The target was a bacterial globin-sensor domain-containing protein.

Target sequence: MVDSIKLLDVTEQNVEEIAEHWAMEVQKNKRTTHYQNIKKEKLVVYAIDFYRNLKKLLVPDDRIEFTQKYFLKYAKKCHEIGIPLHEAIYGLNLMRRHMWLYADFQAIFIDALEHNQAIDSIMRIMLMMDYAVYEITQYYLDKQ

Starting minibinder sequence: LRELVRGFTPEQVAFLERLYRQIRANYADFLENTDPASYPEIARREERVIRQFEEFLAAWYAQ

Predicted complex (target, then binder):
Amino acid sequence: MVDSIKLLDVTEQNVEEIAEHWAMEVQKNKRTTHYQNIKKEKLVVYAIDFYRNLKKLLVPDDRIEFTQKYFLKYAKKCHEIGIPLHEAIYGLNLMRRHMWLYADFQAIFIDALEHNQAIDSIMRIMLMMDYAVYEITQYYLDKQ
Amino acid sequence: LRELVRGFTPEQVAFLERLYRQIRANYADFLENTDPASYPEIARREERVIRQFEEFLAAWYAQ
Repeated sequence: MVDSIKLLDVTEQNVEEIAEHWAMEVQKNKRTTHYQNIKKEKLVVYAIDFYRNLKKLLVPDDRIEFTQKYFLKYAKKCHEIGIPLHEAIYGLNLMRRHMWLYADFQAIFIDALEHNQAIDSIMRIMLMMDYAVYEITQYYLDKQ
Repeated sequence: LRELVRGFTPEQVAFLERLYRQIRANYADFLENTDPASYPEIARREERVIRQFEEFLAAWYAQ
């Protein structure tokens, strides 16, 4: 439970601003045009939910059931509000990108004591995203 | 510079270099697919992140 990853702490401390920036971008980005049909305030709420669940999503591999259930819910919501598969996946990648923008990566580059843990946490985020893509894709295919 | 890279392994640096390339690609995609003048704070944060990686990698390969 000592998973004090500076990236995740910074995300939690700035969750509303990060979610706002994601929602603004996903409504103006040429690759995610169907998000324009959803009120920005709803998109902010959806992104806050994602960012607030990140620590639970990065718990050790024996919590894969939580990760699967979370991204099934995520996929179901995206599908219900009319987001096509490729935009749902691109939008998820943008959530990760907006988290990187706030990270400043200080724990990696300045505080040498913590860099092993910070790098391992970033690697876990990348792995979690691979699982998310699988689950979202499977959900959409099952709905066809 | 030397303190900046102290304690890193070549495998860790290879990973950071891949992440750096992803961050640069994401920024290029942002510039191409949105209006960056509407989001100056995003551009500033992106430039700061890119600078941090570039300083680190430059120091690593200079030793």

All structures and effects on binding described here were computed, not measured.

Compared with the starting design, the binder carrying Phe15His and Glu46Val showed a large predicted loss of affinity. Phe15, in the binder's second helix, had lain against target Ile119, Ile122 and Met123, while Glu46, in its third, had formed a salt bridge with target Arg97 and touched target Leu101. The mutant could not be placed reliably on the target. Either a more polar ring on a hydrophobic patch or the missing charge could have been responsible.

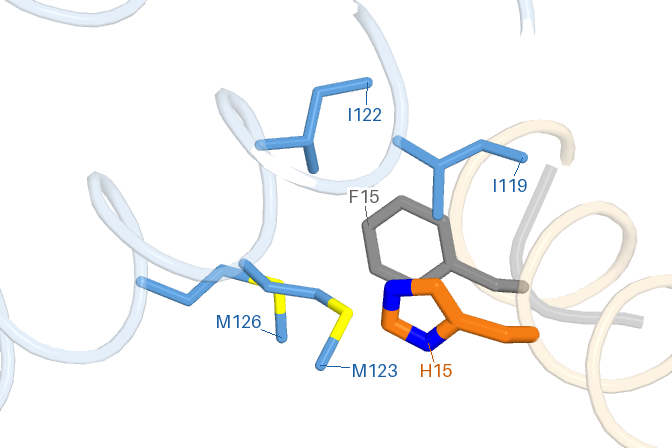
Phe15His beside target Ile119, Ile122, Met123 and Met126, with the old side chain gray, the new one orange and target residues blue. Only one of the repeated predictions is pictured each time, with dashes for its possible hydrogen bonds; a bond that most other predictions lack is treated as absent in the text.

The Tyr39Ala mutant showed improved predicted binding and became the current lead. This binder loop tyrosine had hydrogen-bonded to the backbone of target Met24 and rested against Met24 and Lys28, whereas alanine only grazed Met24. Removing the ring may have let the loop settle differently, since binder Thr34 and Ser38 gained hydrogen bonds to target Asn29 and Lys28, respectively. Binder Asp29 also gained a salt bridge with target Arg97.

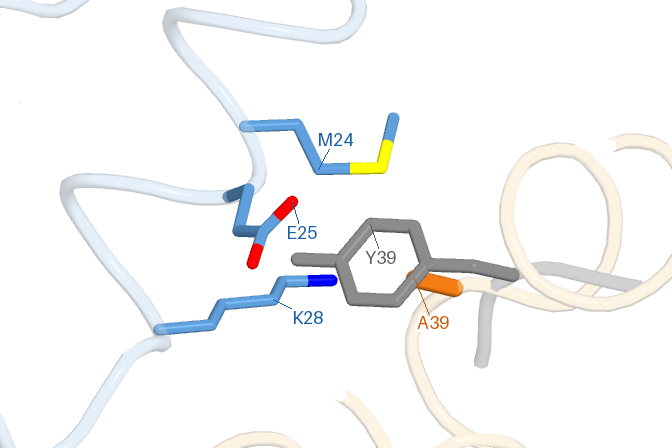
Tyr39Ala beside target Met24, Glu25 and Lys28.

The second helix was altered by Gln12Asp, and the binder's modelled grip loosened. Aspartate kept the contact with target Ile119 but lost glutamine's hydrogen bond to target Asn116, perhaps because it is shorter and cannot act as a donor. The current lead kept Gln12.

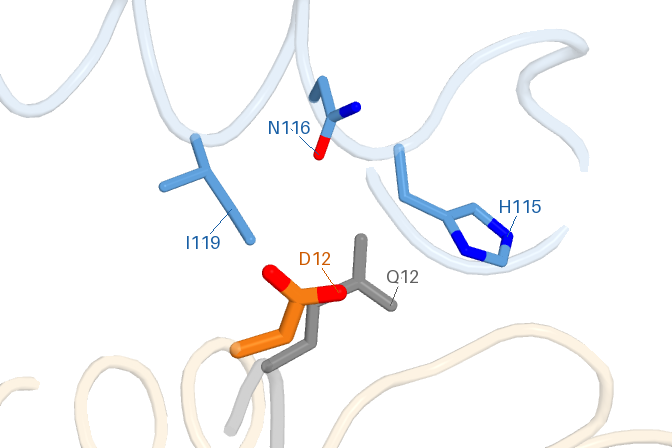
Gln12Asp beside target His115, Asn116 and Ile119.

For Gln22Lys with Asn33Asp, both in the second helix, the predicted outlook was strongly negative, and neither was kept. Lysine replaced a marginal contact with a positive charge close to target Arg96. Asp33 lost the asparagine's backbone hydrogen bond to target Lys30 and its contact with target Arg31, only skimming target Lys28 and Asn29. Repulsion and the loss of an anchor on the target's loop were both plausible causes.

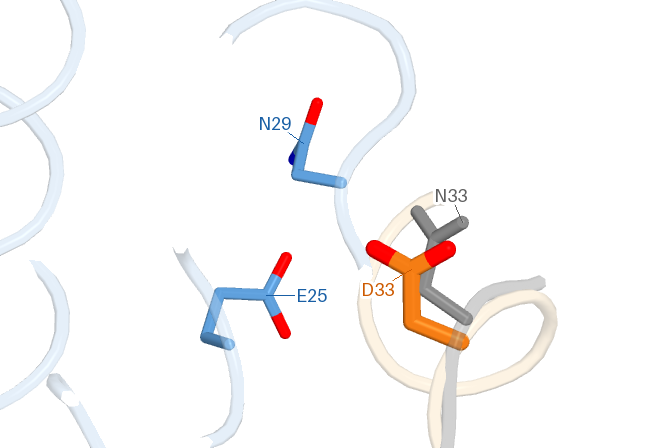
Asn33Asp beside target Glu25 and Asn29, with the old binder laid onto the new pose.

The combination of Ser38Ala and Arg45Tyr seemed to hurt predicted binding badly and was dropped. In the binder's loop, alanine preserved serine's contacts with target Lys28, including the backbone hydrogen bond. In the third helix, tyrosine turned a salt bridge with target Glu17 into a hydrogen bond and touched target His21 instead of Leu101, while staying against Tyr102. The lost charge pair was the more obvious suspect, but the two mutations were not tested apart.

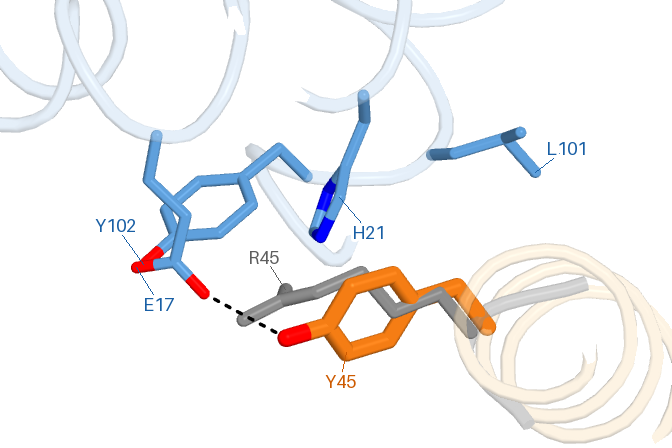
Arg45Tyr beside target Glu17, His21, Leu101 and Tyr102.

With Glu46Tyr, the binder was expected to bind better, and this mutant became the current lead. By then Glu46 no longer formed its original salt bridge and merely lay against target Leu101. Tyrosine kept that contact, and its ring plausibly made a better neighbor for leucine than an unpaired carboxylate. Nearby, binder Ile42 gained contacts with target Met24 and Glu25.

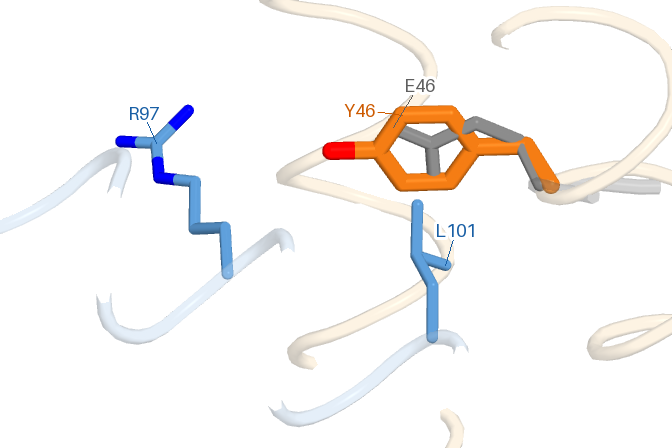
Glu46Tyr beside target Arg97 and Leu101.

Relative to the current lead, the binder carrying Tyr46Trp showed essentially no change in predicted affinity. The larger ring reached target Arg97 as well as Leu101, but binder Thr34 and Ser38 lost packing against target Lys28, and binder Ile42 left target Met24. These changes may have cancelled, and tyrosine stayed.

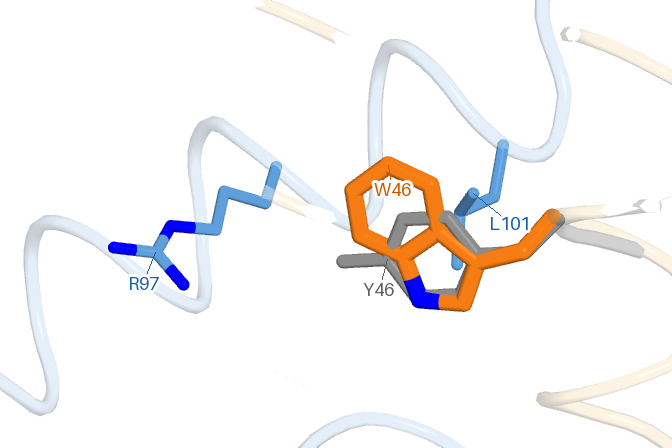
Tyr46Trp beside target Arg97 and Leu101.

The Glu41Arg mutant showed about the same predicted binding and was not adopted. Glu41, in the third helix, had only brushed target His21 and Met24, and arginine settled against His21. That a charge reversal mattered so little suggested a position at the rim of the interface.

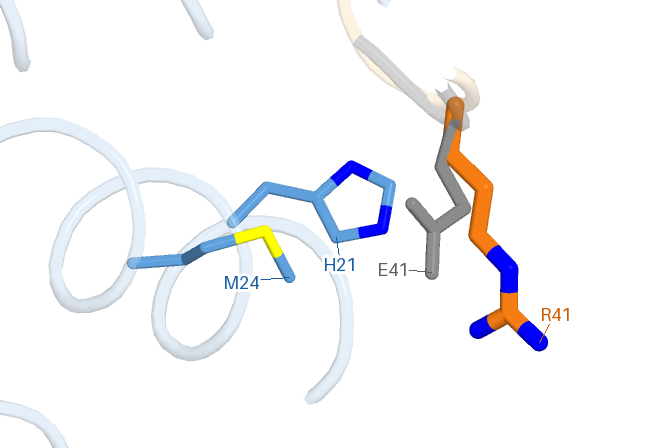
Glu41Arg beside target His21 and Met24.

When the binder was altered by Phe15Val, its modelled grip loosened greatly, and no dependable arrangement of the complex emerged. Valine is hydrophobic but probably too small to span target Ile119, Ile122 and Met123 as the phenyl ring had. This mutation showed that changing position 15 could alone undo the predicted interface, and Phe15 was retained.

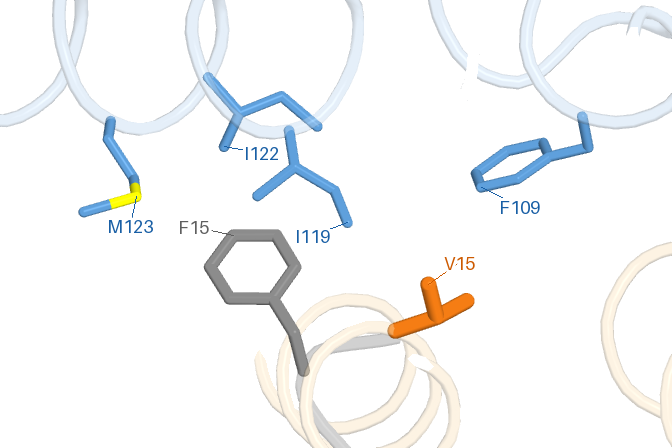
Phe15Val beside target Phe109, Ile119, Ile122 and Met123, with the mutant laid onto the earlier design's pose.

The predicted outlook for Glu41Gln was roughly neutral. Glutamine made fuller contact with target His21 and Met24 than glutamate had, without evident benefit. Negative, positive and neutral side chains had thus fared alike here, and the current lead was unchanged.

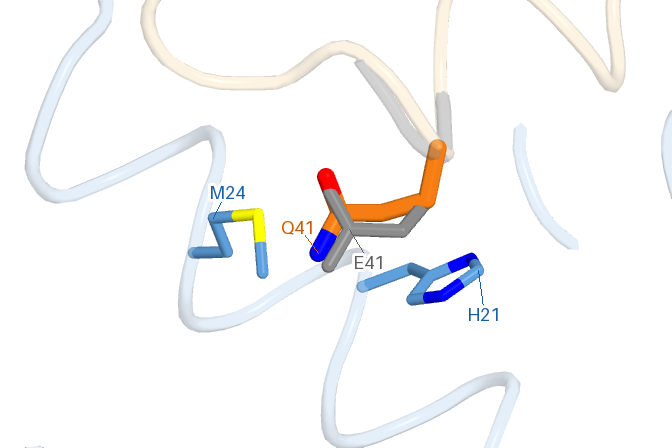
Glu41Gln beside target His21 and Met24.

The Asn33Arg mutation seemed to hurt predicted binding and was set aside. The backbone hydrogen bond to target Lys30 survived, as did the contact with target Arg31, but that contact now brought two positive charges together. Repulsion from this basic loop was a likely explanation.

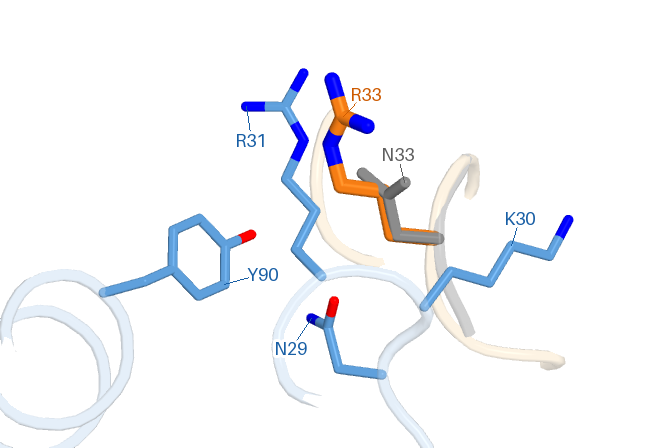
Asn33Arg beside target Asn29, Lys30, Arg31 and Tyr90.

With Ser38Glu and Gln52Lys together, the binder was expected to bind worse, and neither was carried forward. Glu38 formed a salt bridge with target Lys28 in place of serine's backbone hydrogen bond. In the third helix, Lys52 reached target Phe109, where glutamine had only skirted target Asp104, Phe105 and Gln106. Meanwhile binder Asn33 lost its hold on target Lys30 and Arg31, which may have outweighed the new charge pair.

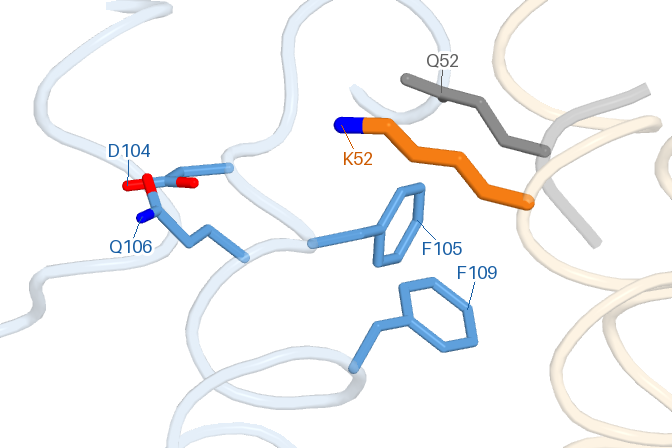
Gln52Lys beside target Asp104, Phe105, Gln106 and Phe109.

Against the current lead, the binder carrying Gly7Leu and Gln52Ile showed a gain in predicted affinity and took its place. Gly7, in the first helix, had scarcely met target His115, whereas leucine lay against target Ala112 and made a backbone hydrogen bond to His115. Ile52 nestled against target Phe105, Gln106 and Phe109, and binder Phe8 and Leu16 gained contact with target Ile119. Both mutations added nonpolar surface near a hydrophobic patch, though their contributions could not be separated.

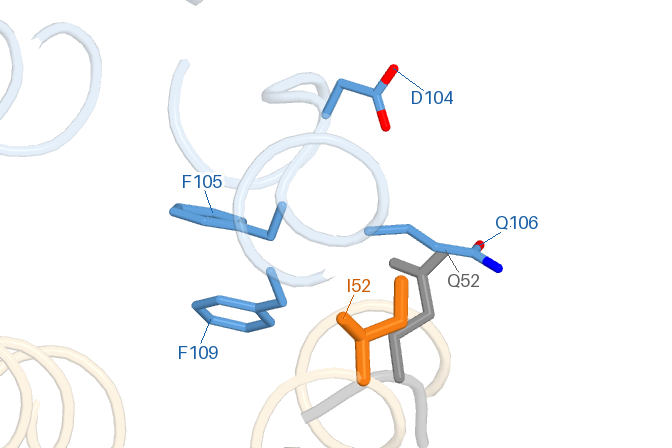
Gln52Ile beside target Asp104, Phe105, Gln106 and Phe109.

The Phe8Asn mutant showed reduced predicted binding. From the loop after the binder's first helix, phenylalanine had covered target Phe109, His115 and Ile119. Asparagine instead hydrogen-bonded to His115 and the backbone of Phe109, while binder Leu7 lost its contacts with target Ala112 and His115. The new polar bonds apparently did not repay the lost packing, so Phe8 stayed.

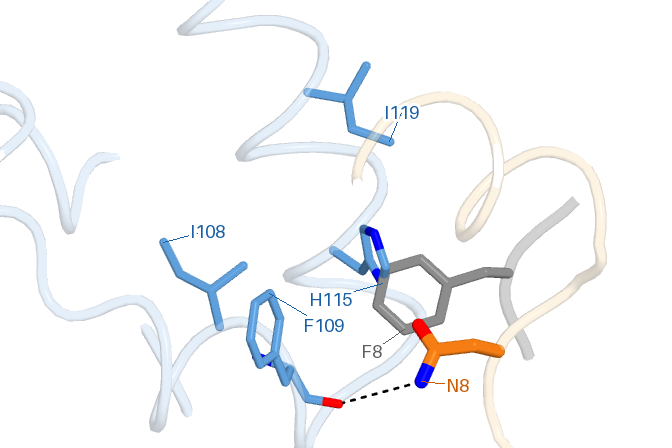
Phe8Asn beside target Ile108, Phe109, His115 and Ile119.

The second helix was altered by Asn26Leu, which sharply weakened the modelled grip and left the binder's placement uncertain. Asparagine had lain against target Arg97, and a wholly nonpolar side chain may have suited that charged neighbor poorly. This single contact did not fully explain so large an effect. The mutation was discarded.

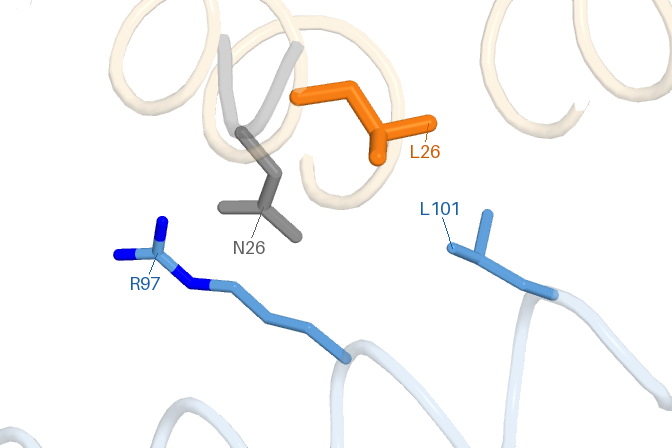
Asn26Leu beside target Arg97 and Leu101, with the mutant laid onto the earlier design's pose.

For Tyr46Phe, the predicted outlook was negative, and tyrosine again remained. Phenylalanine touched target Arg97 and Leu101, just as tryptophan had, while binder Leu7 and Thr34 lost packing against target Ala112 and Lys28, respectively. The site may prefer a ring bearing a polar group, which tyrosine and tryptophan share, but no hydrogen bond to the target was seen to support this.

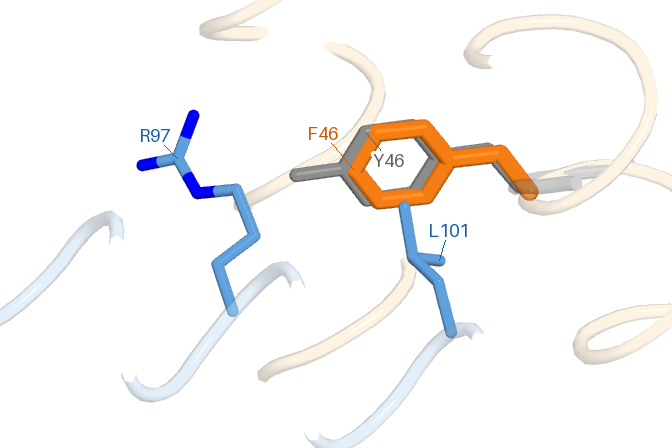
Tyr46Phe beside target Arg97 and Leu101.

The Asn26Asp mutation seemed to do little to predicted binding and was not taken up. Aspartate stayed against target Arg97 and formed salt bridges with both it and Arg96, although binder Leu7 and Ile23 lost contact with target Ala112 and Trp100, respectively. Beside the leucine result, this suggested that a small polar residue mattered more here than a charge.

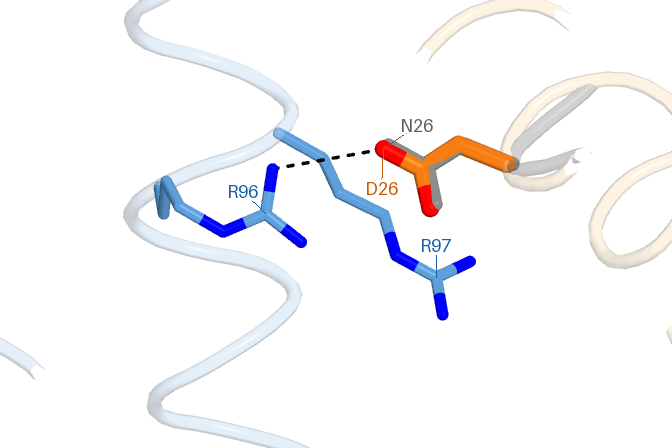
Asn26Asp beside target Arg96 and Arg97.

With Asp29Trp, the binder was expected to bind far worse, and the mutation was rejected. Asp29, in the second helix, had hydrogen-bonded to target Tyr90 and formed a salt bridge with target Arg97. Tryptophan did neither and made only glancing contact with Arg97, so its bulk appeared to be no substitute for a well-placed carboxylate.

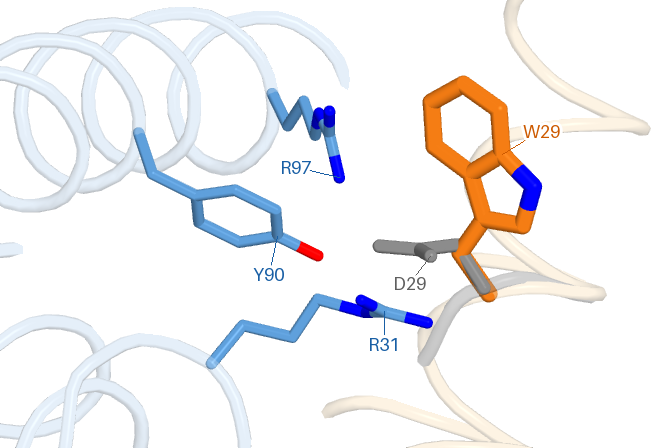
Asp29Trp beside target Arg31, Tyr90 and Arg97.

In comparison with the current lead, the binder carrying Ile42Lys showed a large predicted loss of affinity, and no trustworthy complex was obtained. Ile42, in the third helix, had sat against target His21 and His98. Lysine may have forced a charge into a sheltered spot, not far from target Arg97, that was better filled by a compact hydrophobic group. Isoleucine was kept.

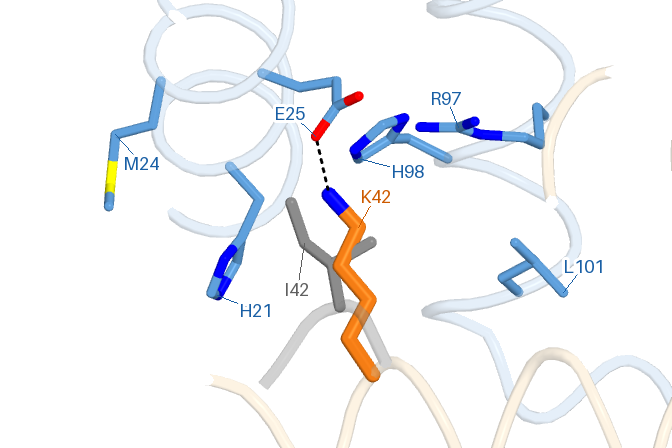
Ile42Lys beside target His21, Met24, Glu25, Arg97, His98 and Leu101.

The best design overall carried Gly7Leu, Tyr39Ala, Glu46Tyr and Gln52Ile. It was predicted to bind far better than the starting design, through a confidently modelled interface.

Final sequence: LRELVRLFTPEQVAFLERLYRQIRANYADFLENTDPASAPEIARRYERVIRIFEEFLAAWYAQ

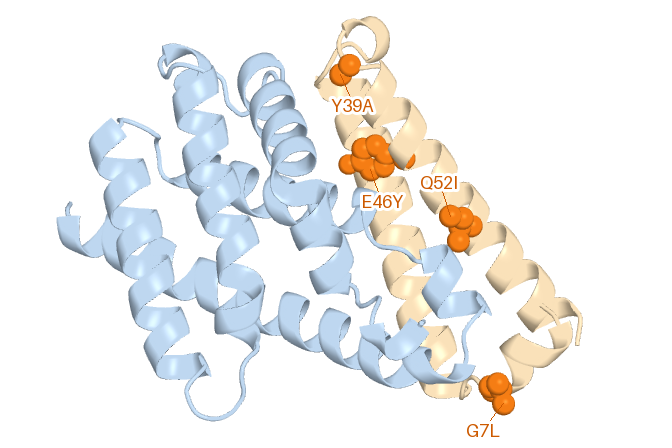
The final complex, with the target pale blue, the binder pale orange and the side chains that differ from the start shown as orange spheres.

The predictions favored a binder that covered the target's hydrophobic surface, from Trp100, Phe105 and Phe109 to Ile119, Ile122 and Met123, with large nonpolar side chains. Binder Phe15 and Phe8 were the clearest cases, with Leu7 and Ile52 favored as a pair. Binder Leu16, Leu19, Ile23, Val49, Phe53 and Phe56 completed this face but were not varied. Nearby, the binder did best with isoleucine at 42 against the target's histidines, tyrosine or tryptophan at 46 against target Leu101, and alanine rather than tyrosine at 39.

Around this core, the predictions favored matched polar groups on the binder: Gln12 for target Asn116, asparagine or aspartate at 26 for target Arg97, Asp29 for target Tyr90 and Arg97, Asn33 for the target's basic loop, and probably Arg45 for target Glu17. Binder position 41 tolerated either charge or none. The predictions disfavored small or polar replacements for the binder's Phe8 and Phe15, hydrophobic residues at 26 and 29, and positive charge at 33 and 42. New salt bridges or hydrogen bonds did not by themselves improve predicted binding when established contacts were lost alongside them.